Q: What is the starting design, and how does it sit? The target is a winged helix-turn-helix transcriptional regulator from an Anaerolineae bacterium, and the binder is an 81-residue minibinder.

Target: MEDLSHSDAERQADIFSVLSNPKRILILRALAEGELSVGDVAQMVDISMQNASHHLRLMKDKGILIRHRKGQSIFYQIAAPEIVAGILEMDPDPAELKDE

Starting binder: MSKAEILRKIEEAGEKAKDPKNREKYMAQMMVYFARYGAVVYSEEMAKLAAKEFLKNPDRLKKMPPEEVARELIRKLEEAA

In silico complex, binder last:
Amino acid sequence: MEDLSHSDAERQADIFSVLSNPKRILILRALAEGELSVGDVAQMVDISMQNASHHLRLMKDKGILIRHRKGQSIFYQIAAPEIVAGILEMDPDPAELKDE
Amino acid sequence: MSKAEILRKIEEAGEKAKDPKNREKYMAQMMVYFARYGAVVYSEEMAKLAAKEFLKNPDRLKKMPPEEVARELIRKLEEAA
């Protein structure tokens, strides 16, 4: 976190606060291997299409993801892989962590 | 995840961040757990504000040993609770 500006600090705070939700960490894991459509994310994370769309838009609006069209479909991908690399190794299910 | 487990994860990440190759990774994990605690106990908005306040002085954070960063985060959470 060298050479941070005030705008960079606010951006990082947004990223950390958005990713405090374990479901959004699961979504990041799904996207770790490449871009996915909203439907692919919903299926992989086992949430509704509406729920997946909501999370993906929020994460895009905060700069964690970018969105683009590929043919007739809209896809999301991780925008800043270096920032999320360590976060992808976190356990996204708090109930699953109590055995540690 | 319980509040106590979140605090333990912050401390653990601080120890792991002592390795310079992994410092940025575990510093990011500490901040996510810090925000998670704040979101669980207070609100997502308060968690964002607390993270923003903690990150506002990056030169100070670069000079702190990572285990001291973790300890300060834990102290702030315990004082607020």

A: The structures and binding effects are all computed, not measured, and may be mistaken. On binder helix 2, A28, M31 and V32 gather around the target's F16, while Q29, V32 and Y33 meet its M90. Binder Q29 and R36 hydrogen-bond to the target backbone at G86 and S20. On helix 3, L55 lies against the target's A9, Q12, A13 and F16. Binder K25, K48 and K52 form salt bridges with target E89, D14 and E10, respectively.

Q: Does a candidate with Q29->Y and V32->I disrupt association with the target?

A: Yes, severely, by prediction. These helix 2 residues cover the target's M90, and Q29 supplies the hydrogen bond to G86. Larger side chains may not fit, but no reliable pose emerges to show it.

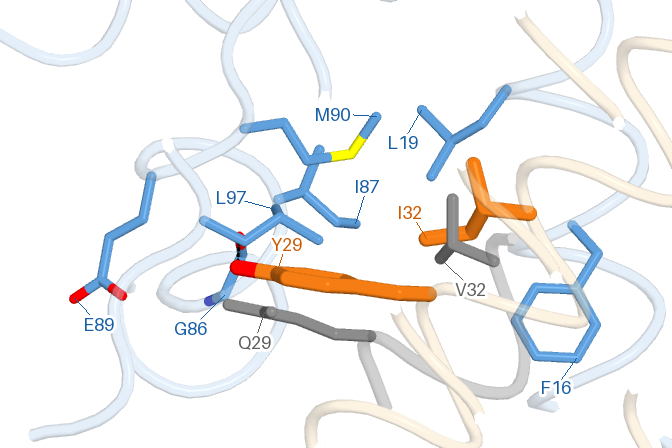
V32->I and Q29->Y near target F16, G86, I87 and M90, with old side chains gray, new ones orange and target residues blue. The close-ups each come from a single predicted structure, whose polar contacts are dashed; the text goes by what most predictions agree on, which may be fewer bonds.

Q: Characterise the effect of A28->N with K52->V.

A: Favourable: predicted binding improves, and this becomes the working design. N28 keeps alanine's contact with target F16 and adds a hydrogen bond to the backbone of A85. V52 gives up the salt bridge to target E10 but rests against E10 and A13. Either mutation could be responsible.

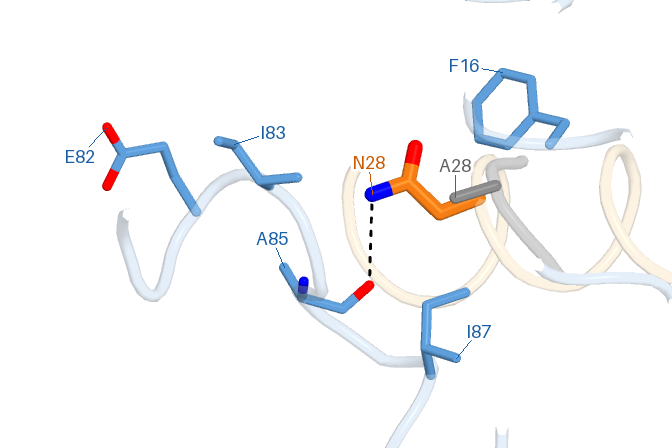
A28->N beside target F16, A85 and I87.

Q: What's the likely effect of K25->H, R36->Y, V52->G and L55->S?

A: Likely a large loss in binding, with no dependable pose. Glycine and serine remove helix 3's nonpolar cover for target A13, and tyrosine may not reproduce R36's hydrogen bond to target S20.

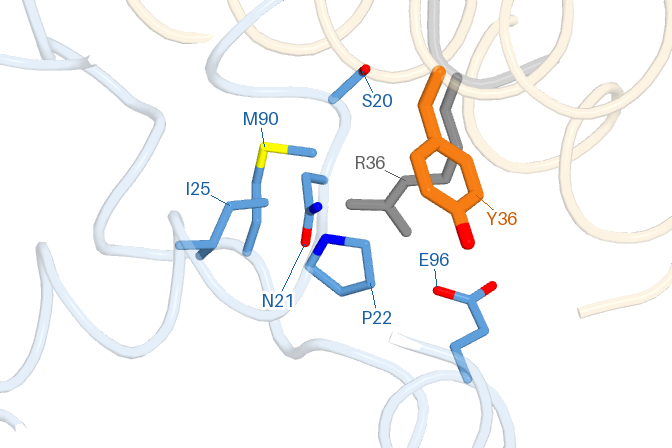
R36->Y near target S20 and P22, laid onto the earlier pose.

Q: Does the M1->K, R36->I candidate bind more tightly or more loosely than the working design?

A: More loosely, in the prediction. K1 gains a salt bridge to target E100. I36 still touches target S20, but its hydrocarbon side chain cannot hydrogen-bond to the backbone there, which may outweigh the gain.

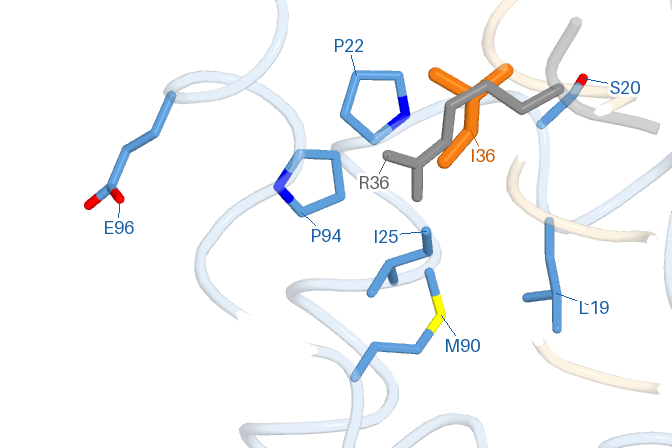
R36->I beside target L19, S20 and P22.

Q: Is N28->A with V32->F worse at binding than the working design?

A: Yes, it is predicted to be far worse, and its placement is uncertain. Alanine removes the hydrogen bond to target A85, though the starting design docks with alanine there. That casts suspicion on phenylalanine, which may crowd the target's F16, L19, I87 and M90.

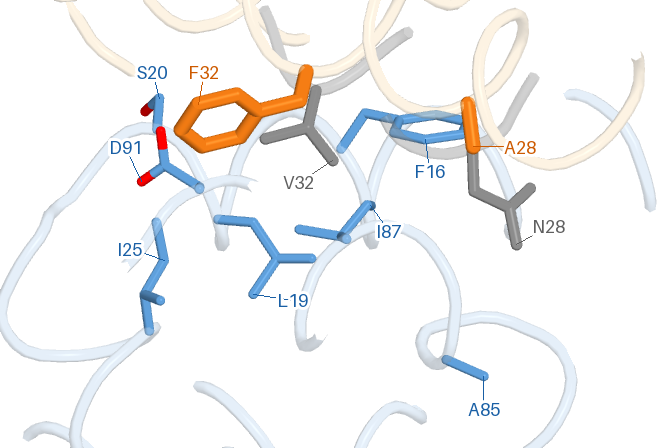
V32->F and N28->A near target F16, L19, A85 and I87.

Q: Do K48->S and L55->V disrupt association?

A: Yes, the predicted disruption is large. Both sit on helix 3. Serine loses the salt bridge to target D14, and the shorter valine keeps target A9 and A13 but no longer reaches Q12 or F16.

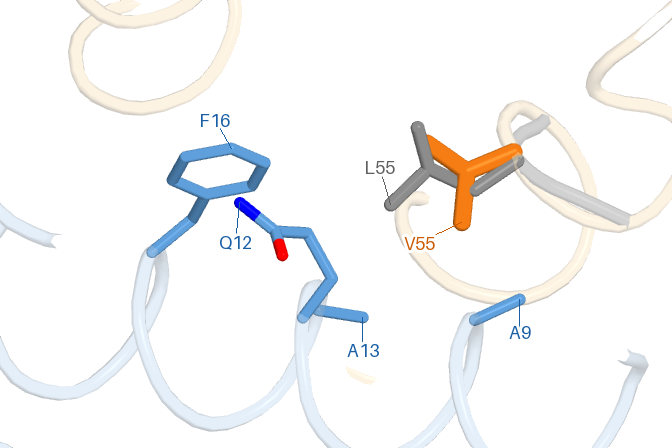
L55->V beside target A9, Q12, A13 and F16.

Q: Characterise the effect of N28->A, A51->P, V52->E and R71->E.

A: Very unfavourable: predicted binding suffers, and no pose is trustworthy. Proline may distort helix 3 where it meets target A13, and E52 would put negative charge beside target E10. The hydrogen bond from N28 also goes, while R71 has no steady contact to lose.

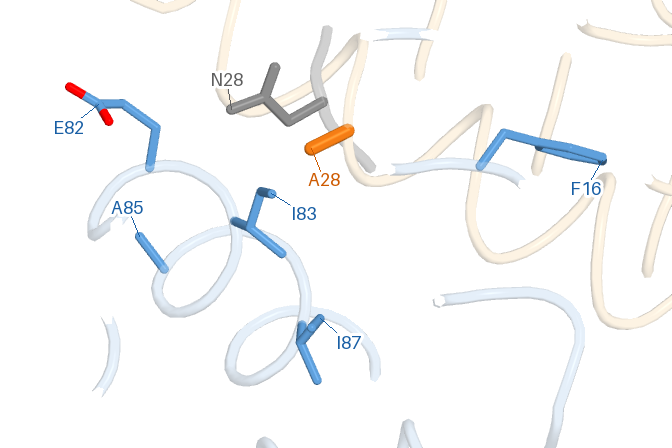
N28->A near target F16 and A85.

Q: What's the likely effect of E24->L and L55->M?

A: Likely a large loss in binding. L24, on helix 2, gains contact with target A85. M55 keeps target Q12 and F16 but leaves A9 and A13, suggesting that leucine's branched shape matters as well as its nonpolar character.

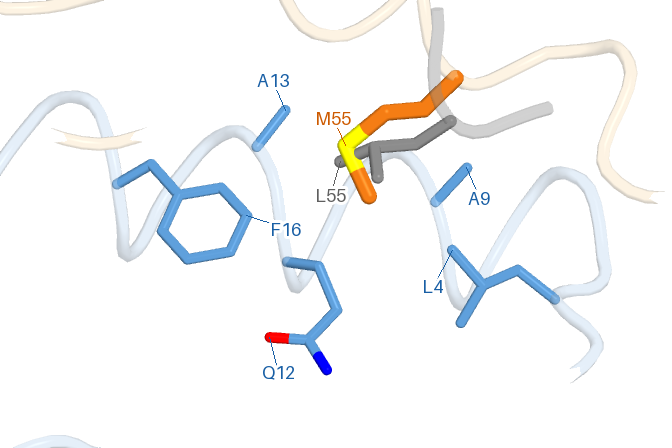
L55->M beside target A9, Q12, A13 and F16.

Q: Is binding tighter or looser with E5->Y, A39->P, L55->A and D59->S?

A: Much looser, as modelled, with no settled pose. Binder E5 and D59 make no steady contact. Likelier causes are a proline in helix 2, near target S20, and the loss of leucine's bulk against target F16.

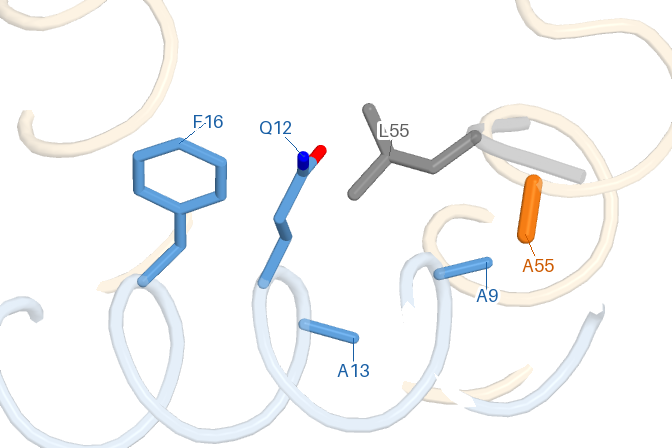
L55->A near target A9, Q12, A13 and F16, laid onto the earlier pose.

Q: Is the candidate with M1->L, E5->D, E24->R and L55->A worse than the working design?

A: Yes, far worse by prediction. Binder positions 1 and 5 stay clear of the target, and position 24 still only grazes its E82. The main contact change is at A55, which retains only target A9. Binder K48 and V52 also lose some packing, so helix 3 may be less well seated.

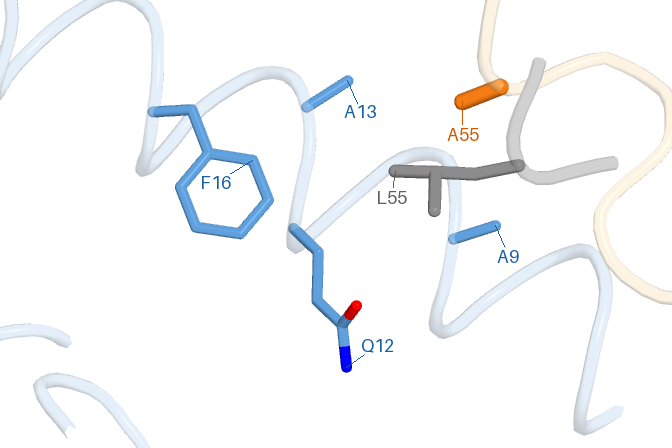
L55->A beside target A9, Q12, A13 and F16.

Q: Do A35->S, Y42->P, V52->E and L55->V disrupt association?

A: Yes, heavily, in a prediction that yields no convincing pose. Proline could disturb helix 2, glutamate could repel target E10, and valine shortens the reach toward target F16. These possibilities cannot be separated.

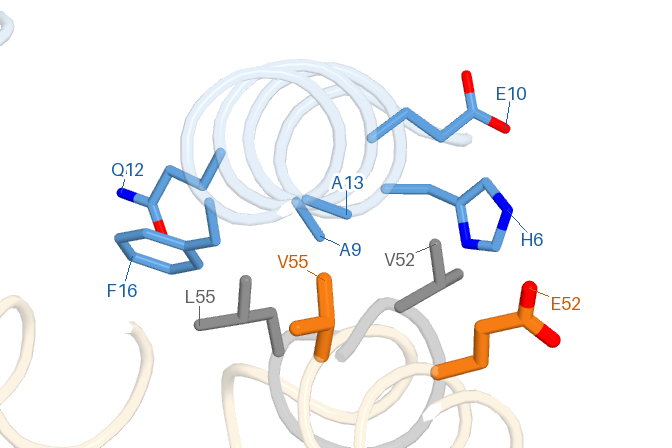
L55->V and V52->E near target A9, E10, A13 and F16.

Q: Characterise the effect of N28->M with L55->E.

A: Strongly unfavourable for predicted binding, and the binder cannot be placed reliably. Methionine cannot make asparagine's hydrogen bond to target A85, and glutamate would bring charge onto the largely nonpolar patch around target A13 and F16.

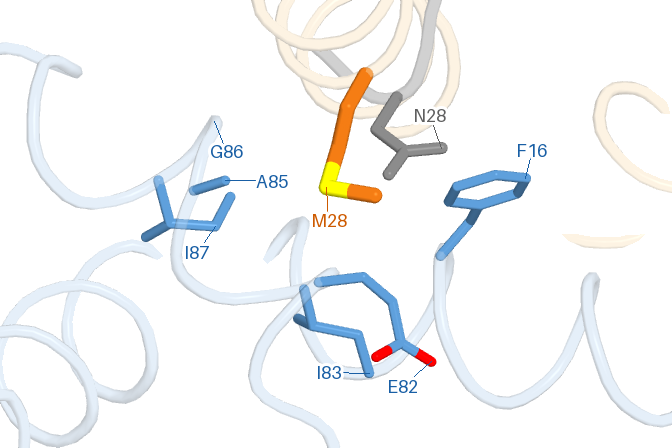
N28->M near target F16, A85 and I87.

Q: What's the likely effect of A35->M and A51->M?

A: Likely a gain in binding, and both carry into the working design. On helix 2, A35 only skims the target, whereas M35 settles against its F16 and S17. On helix 3, M51 keeps target A13 and extends to F16. The flexible, nonpolar side chains probably fill space that the alanines leave empty.

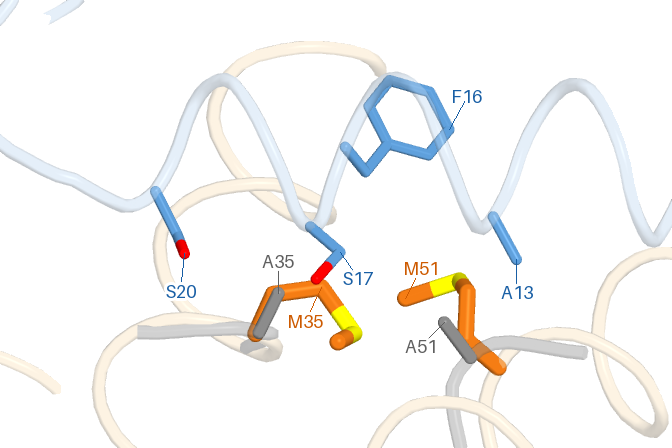
A35->M and A51->M beside target A13, F16, S17 and S20.

Q: Do E24->K, K25->E, M31->D and K48->Y make binding tighter or looser?

A: Far looser, the prediction says, without a credible pose. The salt bridges to target E89 and D14 lose their lysines, E25 could repel E89, and D31 would set a charge against the target's F16 ring.

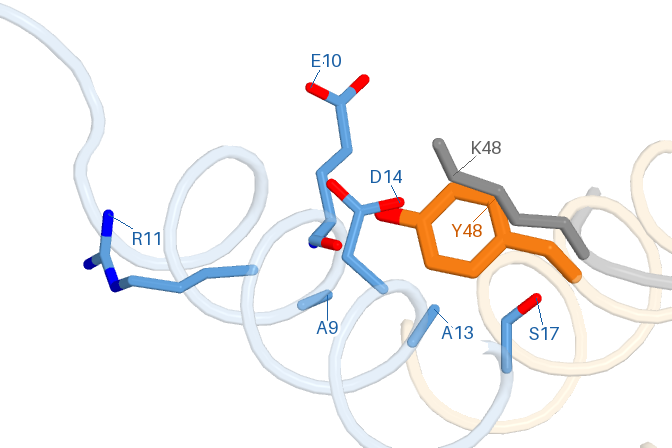
K48->Y near target A13, D14 and S17, laid onto the earlier pose.

Q: Is P58->R with K76->L worse than the working design?

A: Yes, predicted binding is far worse and the pose is uncertain. These residues, on helices 4 and 5, have no steady target contact in the working design, so the contacts do not explain it.

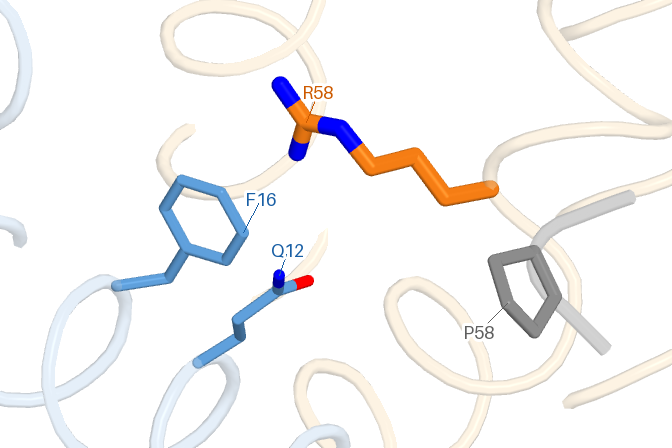
P58->R near target Q12 and F16, laid onto the earlier pose.

Q: Do K56->Y and P58->R disrupt association?

A: Yes, greatly, as computed, and no firm pose results. K56 only brushes target S5 and A9. Since P58->R recurs, the proline may help shape the turn after helix 3, though it is never changed alone.

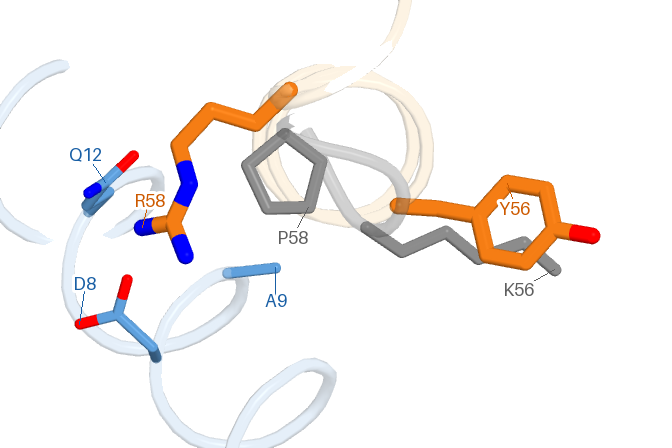
K56->Y and P58->R near target D8, A9 and Q12, laid onto the earlier pose.

Q: Characterise the effect of Y33->I with M35->W.

A: Very unfavourable: predicted binding falls sharply. I33 still meets target M90, while W35 keeps target S17 but loses F16. The rigid ring may be unable to follow methionine into that space, although the smaller residue at 33 could also contribute.

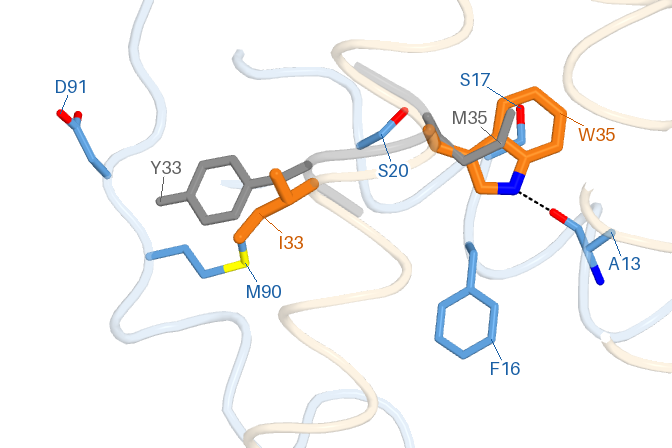
M35->W and Y33->I near target F16, S17 and M90.

Q: What's the likely effect of A39->E, M46->V, D59->E and L61->Y?

A: Likely a gain in binding, and all four join the working design. Y61, on helix 4, grazes target Q12, and the others make no steady contact. Elsewhere, binder Y26 and E44 gain hydrogen bonds to target E89 and S17, while N28 loses its bond to A85. The benefit may be indirect, through a shift in seating.

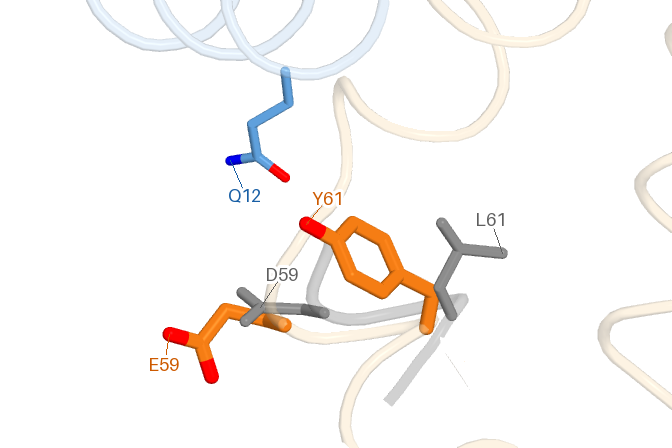
L61->Y and D59->E near target Q12.

Q: Is binding tighter or looser with M1->L, E24->H, E44->H and L55->V?

A: Much looser, by prediction. L1 and H24 gain hydrogen bonds at target D93 and E82, and N28 regains its bond to A85. But H44 loses the bond to target S17, Y26 leaves target E89, and both V55 and V32 lose target F16. The new contacts apparently cannot make up for this.

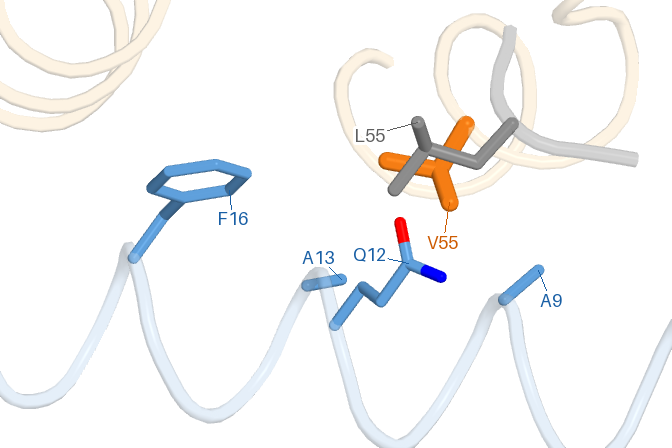
L55->V beside target A9, Q12, A13 and F16.

Q: Which design is best overall?

A: The one combining A28->N, A35->M, A39->E, M46->V, A51->M, K52->V, D59->E and L61->Y. It is predicted to bind far better than the start, with a confidently modelled interface.

Final binder: MSKAEILRKIEEAGEKAKDPKNREKYMNQMMVYFMRYGEVVYSEEVAKLAMVEFLKNPERYKKMPPEEVARELIRKLEEAA

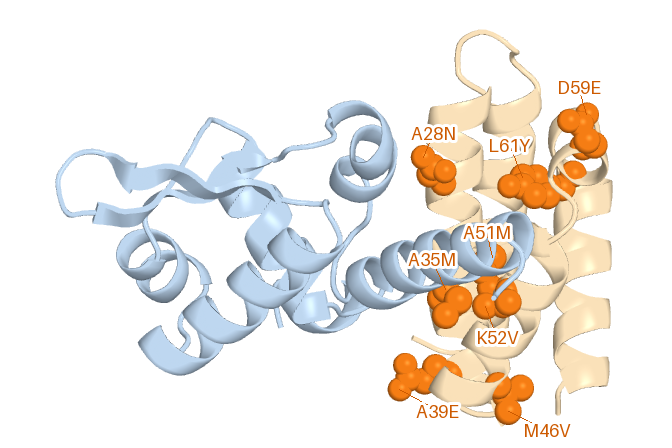
The whole final complex, with the target pale blue, the binder pale orange and side chains that differ from the start as orange spheres.

Q: What does this target want from a binder?

A: The predictions favor a close, mostly nonpolar fit around its F16, supplied by binder N28, M31, V32, M35, M51 and L55, with V32 and Y33 covering target M90. Flexible methionines suit 35 and 51, and valine suits 32 and 52. Every candidate that replaces L55 fares far worse, though each also carries other mutations.

Around that core, the predictions favor lysines at 25 and 48 facing target E89 and D14. They also favor hydrogen-bonding side chains at 26, 29, 36 and 44, for target E89, the G86 and S20 backbones, and S17.

As inferences from combined mutations, they argue against enlarging V32, a bulky ring at 35, acidic residues facing target F16, E10 or E89, new prolines in the binding helices, arginine at 58, and trading contact with F16 for contacts at the edge.